# Mutating a minibinder against a DUF732 protein

The target is a DUF732 domain-containing protein from Mycobacteriaceae.

Target sequence: MKALAAPLGALLMLVAAGPAQADPADVDTDFLAALQAAGITYNRPDQAIVTAKMVCRFIAEGKPSPEVLDGLKERNPGLTTEHGSMFVGIAAHSYCPDQLVQNPVPAP

Starting binder sequence: SSSGEVDEEEVEELAKKIVKKIEENPLLRKRIEEFARERGMSYEEALEYARKRSRKFIRGLIKKEGRSIERLRELFEKHEAGLYAIIVLLDQ

A model of the two together, with the target as the first chain:
């Protein structure tokens, strides 16, 4: 094993062959890249990430997508329905992929 | 073809690809099946509804952002995250 430059990285880092499994930072990076690919602009990346996690919290609480989208538009007045639905979808895919598609409906 | 910036033939082709990719994802397909049941329609009718919503979604993105259909195609090919947007639209 070659000596690694980063002491902490040497503890866990195998050279580049590591899994695509994400650190929290990698999930955030992929989320932001997906927003940019979708053409969704944001002022600060940390605010976008916090908003995405809040979307997941609301979905987990059982809020219907229209209510989640309305809340998103209140925080971002210029947000279209198209961009809002993309934001919610990308947020859910990044941070709570099972919750949007598992639909936390009230008892069946 | 269309006189605006929107090529409806390409929009329709992209919408079909999007819905096909949704079907290929077991979690997203299950959501379509649930939607069909909740709305009292057949699965095939729900797919057609999803295609219609996808076309409206694509048109909106093109018109409001001036994005090319090619960039949208790349988005949906490379980012499964984009498919989740269509699921959100079904709940609207």
């Amino acid at each position: 094993m070659k000596a690694l430059a980063a002491p902490l990285g040497a503890l866990l880092m195998l050279v580049a062959a590591g899994p695509a499994q994400a650190d929290p930072a990698d999930v955030d990076t992929d989320f932001l890249a997906a927003l940019q690919a979708a053409g969704i602009t944001y002022n600060r990346p940390d605010q976008a990430i916090v908003t995405a996690k809040m979307v997941c919290r609301f979905i987990a609480e059982g809020k219907p997508s229209p209510e989640v989208l309305d809340g998103l538009k209140e925080r971002n007045p210029g947000l279209t329905t198209e961009h809002g639905s993309m934001f919610v979808g990308i947020a859910a895919h990044s941070y709570c992929p099972d919750q949007l598609v598992q639909n936390p409906v009230p008892a069946p | 073809s269309s006189s605006g910036e929107v090529d409806e033939e390409e929009v329709e082709e992209l919408a079909k690809k999007i819905v096909k990719k949704i079907e290929e994802n077991p979690l997203l397909r299950k959501r379509i099946e649930e939607f069909a049941r909740e709305r009292g329609m057949s699965y095939e009718e729900a797919l057609e509804y999803a295609r219609k919503r996808s076309r409206k979604f694509i048109r909106g993105l093109i018109k409001k952002e001036g994005r090319s259909i090619e960039r949208l195609r790349e988005l949906f090919e490379k980012h499964e995250a984009g498919l989740y947007a269509i699921i959100v639209l079904l709940d609207q």

All structures and outcomes here are computed predictions, and no binding was measured.

## Nonpolar contacts on binder helices 2, 4 and 5

Problem: How is predicted binding affected by Leu27Glu, in the binder's helix 2?

Solution: Negatively. Leu27 rests against the target's Val101, and with glutamate there the binder cannot be placed with confidence. A charged carboxylate is probably a poor partner for valine's hydrocarbon side chain. The starting design remains the running best.

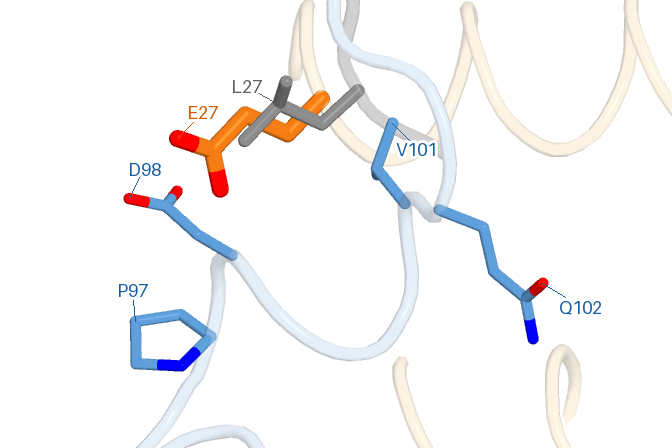
Leu27Glu, with the old side chain in gray, the new one in orange, and target residues Pro97, Asp98, Val101 and Gln102 in blue. Dashes in these pictures mark polar contacts in a single prediction; the description keeps to bonds found in a majority of the models.

Problem: In what direction, if any, would Leu27Phe move modelled binding?

Solution: Downward. Leucine's contact with target Val101 again gives way to an uncertain binding arrangement. Phenylalanine is hydrophobic too, so size and shape seem to matter: a rigid ring may not fit where branched leucine does. Leu27 stays.

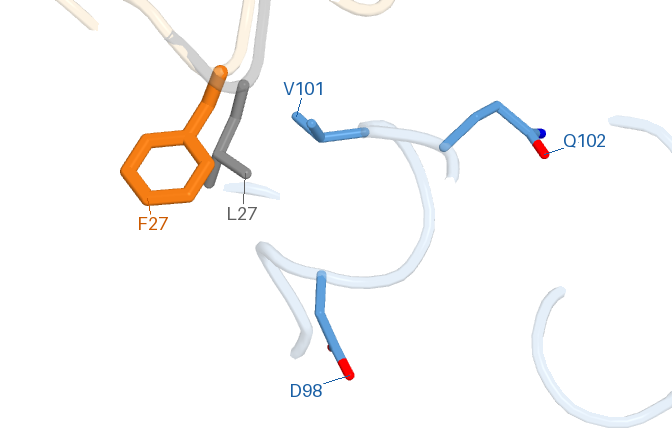
Leu27Phe beside target Asp98, Val101 and Gln102.

Problem: Briefly, what does Ala81Lys, in helix 5, do to predicted binding?

Solution: It impairs it. The methyl group of binder Ala81 tucks against target Ile90 and His93, whereas the lysine variant yields no reliable complex. This spot likely has little room for a long, charged side chain, and alanine is retained.

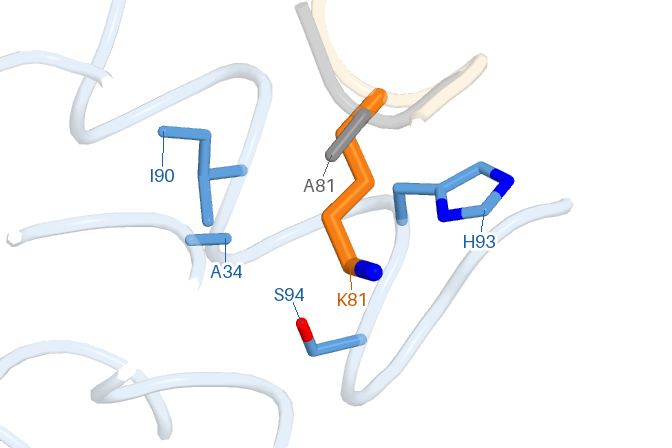
Ala81Lys with target Ala34, Ile90, His93 and Ser94.

Problem: Can you predict the direction in which Leu75Lys, in helix 4, shifts affinity?

Solution: Downward; affinity is expected to drop. Binder Leu75 covers target Ala37 and Ala38, and with lysine the binder's placement becomes doubtful. Alanine side chains offer nothing to offset a buried charge, which may explain the loss. The running best is unchanged.

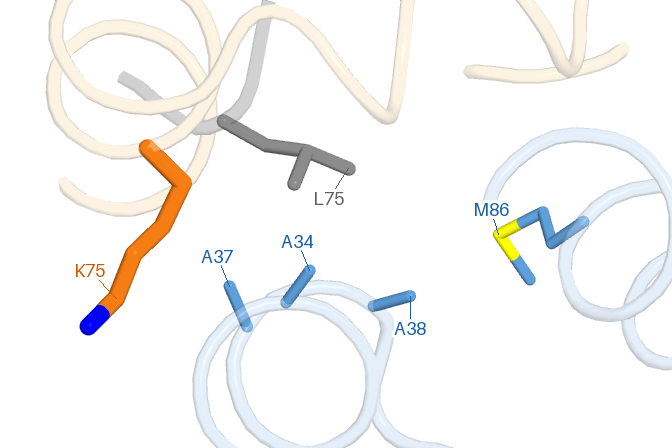
Leu75Lys with target Ala34, Ala37, Ala38 and Met86.

## Around the target's C-terminal stretch and alanine patch

Problem: How is computed binding affected by Glu34Arg, in helix 2?

Solution: Positively. Binder Glu34 only grazes target Val101, but arginine hydrogen-bonds to that residue's backbone and leans on target Pro104. Arginine is longer and, unlike a carboxylate, can donate hydrogen bonds to backbone carbonyls, which plausibly accounts for the gain. This variant becomes the running best.

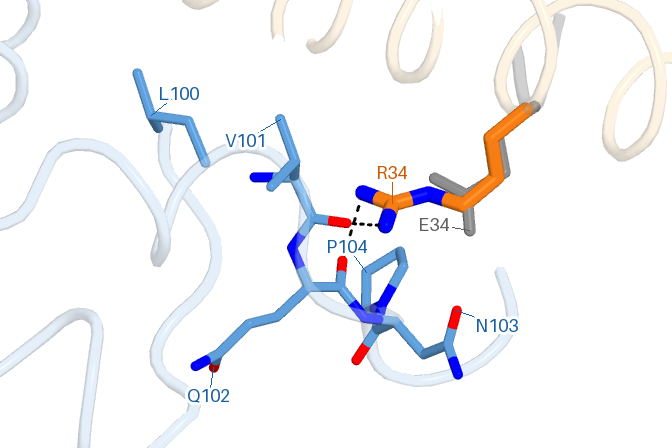
Glu34Arg alongside target residues Leu100 through Pro104.

Problem: In what direction, if any, would His79Gln/Gly82Ala move predicted binding?

Solution: Upward, by a wide margin. In the binder loop before helix 5, His79 contacts target Ala34 and Ala37, while glutamine keeps only Ala37. Within the helix, Gly82 has no consistent partner, while alanine brushes target Met86 and Ile90.

These small contact changes do not explain so large a gain. Alanine may steady the helix, but neither mutation is tested alone, so neither can take the credit. Both join Glu34Arg in the running best.

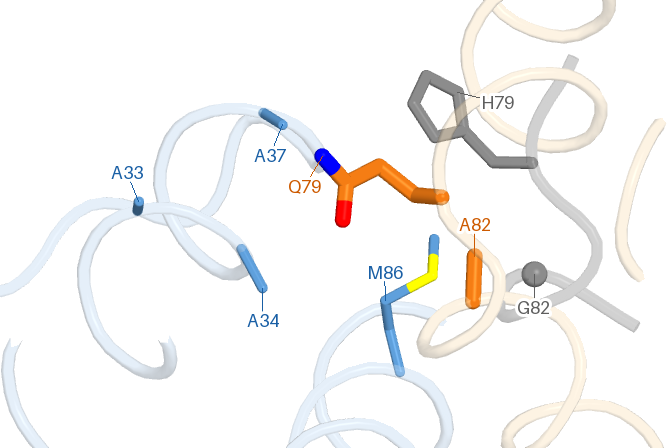
His79Gln/Gly82Ala with target Ala33, Ala34, Ala37 and Met86.

## Along the target helix bearing His83, Ser85 and Met86

Problem: Briefly, what does Glu65Met, in helix 3, do to modelled binding?

Solution: It impairs it severely. Binder Glu65 hydrogen-bonds to target His83, and the methionine variant has no trustworthy bound position. Methionine has similar reach but is a poor hydrogen-bond acceptor, suggesting that the polar pairing is what matters. Glu65 is kept.

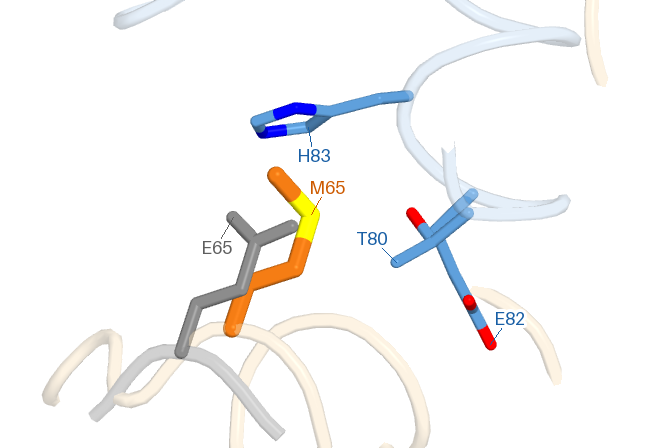
Glu65Met, with the variant overlaid on the earlier design's pose, near target Thr80, Glu82 and His83.

Problem: Which way do you predict Val88Asn, in helix 5, shifts affinity?

Solution: Downward; predicted affinity falls steeply. The binder's valine nestles against target Ser85 and the target's own Val88. Asparagine keeps the latter contact and hydrogen-bonds to target Ser65 and the backbone of target Ser85. Binder Ala85 also gains a backbone hydrogen bond with that Ser85, but binder Asp91 loses its bond to Ser65.

The new bonds probably fail to repay the cost of stripping water from an amide and taking Asp91's partner. Valine stays.

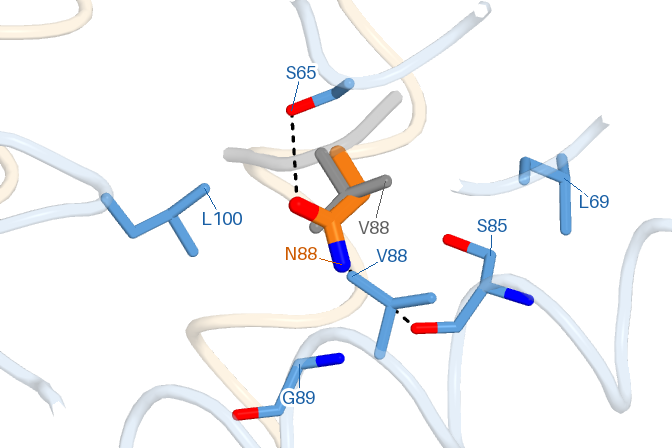
Binder mutation Val88Asn among target Ser65, Leu69, Ser85, Val88, Gly89 and Leu100.

Problem: How is predicted binding affected by Ala85Gly, also in helix 5?

Solution: Positively, and strongly so. Binder Ala85 presses on target Met86, whereas glycine only skims target Ser85, Met86 and Gly89. Elsewhere, binder Arg31 gains hydrogen bonds to the target backbone at Val101, Asn103 and Pro104.

Glycine usually destabilizes a helix, but removing a methyl group here may let the binder settle into a better position. The mutation enters the running best.

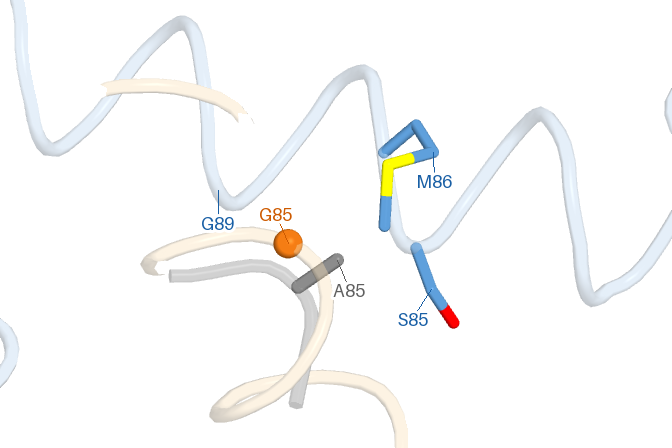
Ala85Gly opposite target Ser85, Met86 and Gly89.

## The binder's C-terminal end and helix 4

Problem: In what direction, if any, would Gly85Met/Gln92Leu move computed binding?

Solution: Sharply downward. Methionine replaces glycine's light touch with packing against target Met86 and Ile90. At the binder's tip, Gln92 meets target Pro66, Leu69 and Thr81, and leucine lets go of Thr81. Binder Leu61 and Ile87 pick up target Met86 and Leu100 respectively, and binder Lys64 forms a salt bridge with target Glu82, but binder Arg31 loses its bonds to the target backbone.

Bulk at position 85 may shift the binder, although the two mutations' effects cannot be separated. Neither is kept.

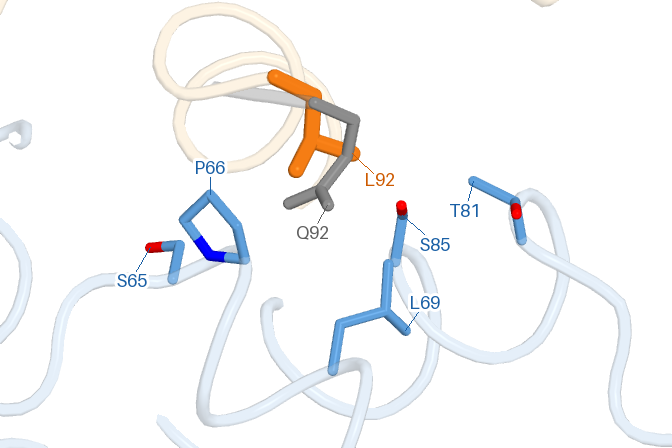
Gln92Leu with target Ser65, Pro66, Leu69, Thr81 and Ser85.

Problem: Briefly, what is the expected effect of Gln92Met on binding?

Solution: It impairs predicted binding. Methionine retains glutamine's contacts with target Pro66, Leu69 and Thr81 and adds target Ser65, which binder Asp91 now also packs against. Binder Arg31, however, loses its bond to the backbone of target Pro104. Extra packing is no guarantee of improvement, and an amide may better suit this partly polar site. Gln92 stays.

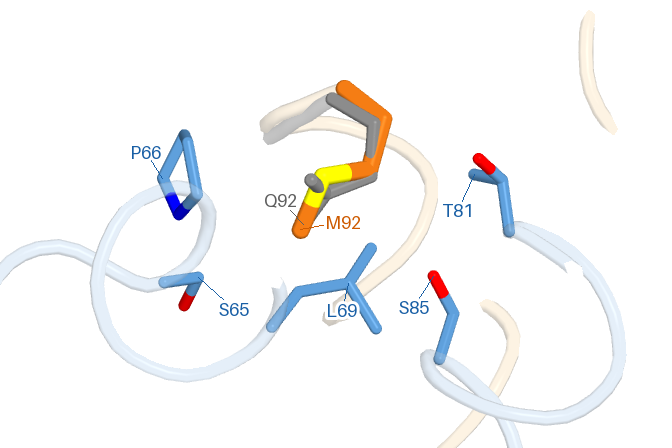
Gln92Met with target Ser65, Pro66, Leu69, Thr81 and Ser85.

Problem: Can you predict the direction in which Leu75Phe shifts affinity?

Solution: Neither direction; modelled affinity is about the same. Like leucine, phenylalanine covers target Ala37 and Ala38. It also reaches target Met86, while binder Gln79 loses touch with Ala37. Taken with the lysine variant, this suggests that position 75 needs hydrophobicity more than an exact shape. The running best keeps leucine.

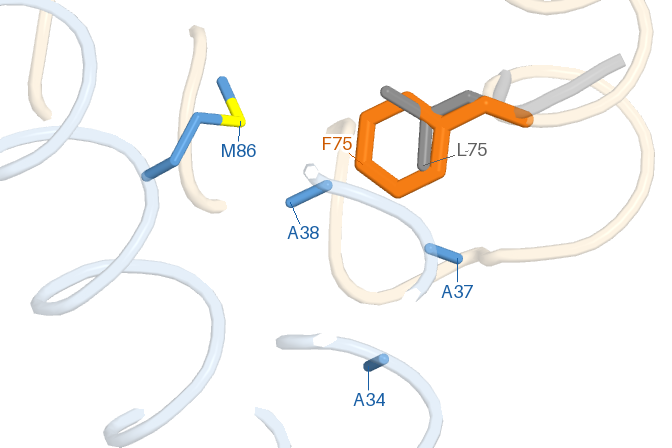
Leu75Phe with target Ala34, Ala37, Ala38 and Met86.

Problem: How is modelled binding affected by Gln92Ser?

Solution: Very negatively. Glutamine's contacts with target Pro66, Leu69 and Thr81 vanish, and serine finds no lasting partner. Binder Arg31 also loses its hydrogen bonds to the target backbone. Serine is polar but apparently too short, so together with the methionine variant it points to a need for both reach and polarity. The mutation is discarded.

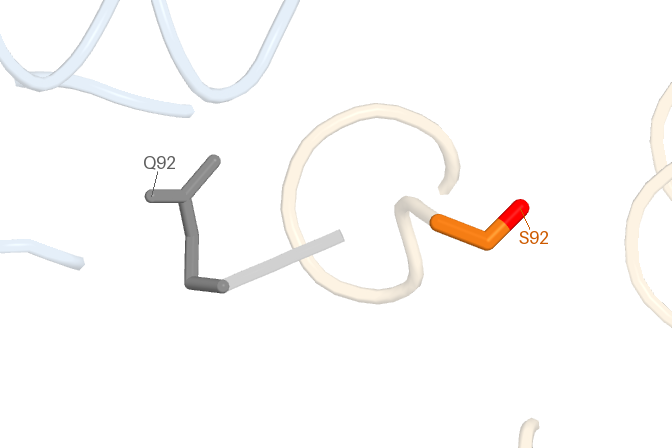
Gln92Ser, with the old binder overlaid on the new pose and no target residues drawn.

## Around target Ser65 and the Val101 to Pro106 stretch

Problem: In what direction, if any, would Arg34Glu move predicted binding?

Solution: Downward. In the running best, binder Arg34 hydrogen-bonds to the target backbone at Val101, Gln102 and Asn103 and lies against Gln102 and Val105. Glutamate merely brushes Val101, and neighboring binder Arg31 loses its backbone bonds too. The reversal supports the idea that this stretch favors hydrogen-bond donors. Arg34 remains.

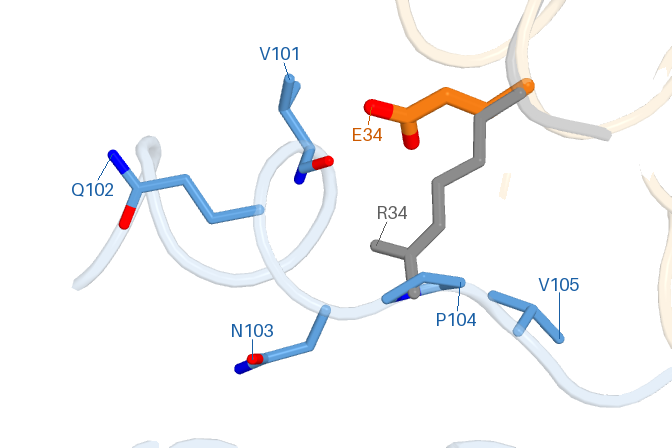
Arg34Glu alongside target residues Val101 through Val105.

Problem: Briefly, what does Arg31Lys/Gln92Leu do to computed binding?

Solution: It impairs it greatly. Binder Arg31 bonds to the target backbone at Val101, Asn103 and Pro104; lysine bonds at Leu100 instead, while touching Leu100 and Val101. Leu92 holds none of glutamine's target contacts. Binder Arg34 loses its bonds to target Gln102 and Asn103, and binder Phe35 leaves target Val105, although binder Leu61 and Lys64 gain packing and a salt bridge, respectively, with target Glu82.

Lysine preserves the charge but lacks arginine's broad hydrogen-bonding head. That may contribute, yet Gln92Leu could be responsible as well. Both mutations are dropped.

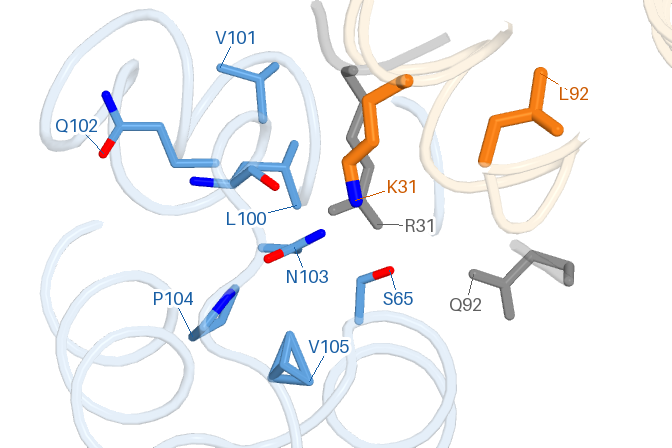
Arg31Lys/Gln92Leu with target Ser65 and Leu100 through Val105.

Problem: Which way do you predict Asp91Gly, at the end of helix 5, shifts affinity?

Solution: Downward; a large drop is predicted. Binder Asp91 hydrogen-bonds to target Ser65 and sits against target Pro66 and Pro106, while glycine scarcely reaches Pro66. Binder Arg31 also loses its bonds to the backbone of target Val101 and Pro104. Aspartate may brace the binder between these separate parts of the target, and glycine may also fray the helix end. Asp91 is retained.

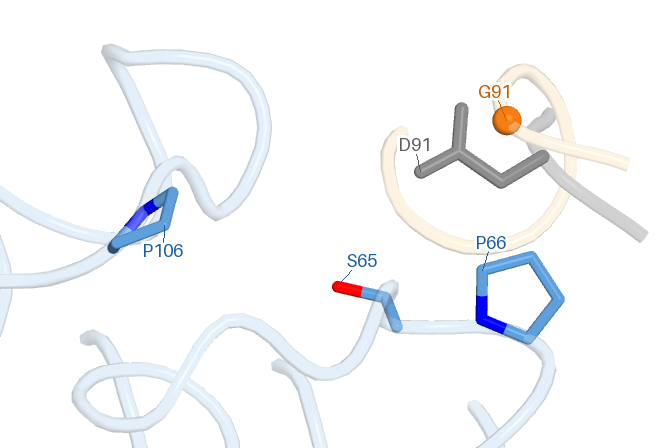
Asp91Gly with target Ser65, Pro66 and Pro106.

## The whole interface

The overall best design carries Glu34Arg/His79Gln/Gly82Ala/Ala85Gly. It is predicted to bind far better than the starting design, and its interface is modelled with confidence.

Final binder sequence: SSSGEVDEEEVEELAKKIVKKIEENPLLRKRIERFARERGMSYEEALEYARKRSRKFIRGLIKKEGRSIERLRELFEKQEAALYGIIVLLDQ

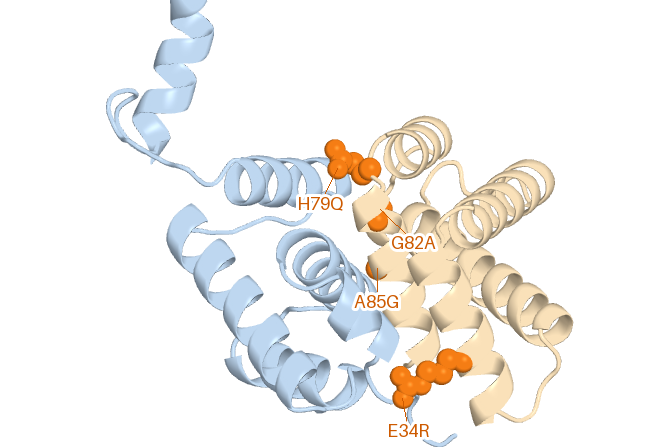
The final complex, with the target in pale blue, the binder in pale orange, and side chains that differ from the start as orange spheres.

The predictions favor a binder whose helix 5 lies closely along the target helix running through Ser85, Met86 and His93. That means small residues at binder positions 81 and 85, alanine and glycine respectively, and a nonpolar valine at 88. Binder Gln79 and Ala82 are favored as a pair. Binder Tyr84, Ile86 and Leu89 also line this face, though they are untested.

Along the target's C-terminal stretch, the predictions favor leucine at binder position 27 and arginine at 34 to engage the backbone. Binder Arg31 appears to share that role, but is never mutated alone. Elsewhere, they favor binder Glu65 for target His83, binder Asp91 for target Ser65, a long, polar Gln92 at the binder's tip, and leucine or phenylalanine at position 75 over the target's alanines.

They disfavor glutamate or phenylalanine at binder position 27, glutamate at 34, methionine at 65, lysine at 75 or 81, asparagine at 88, shortening at 91 or 92, a hydrophobic replacement at 92, and probably bulk at 85. Added contacts alone do not ensure better predicted binding, particularly when existing hydrogen bonds are lost in exchange.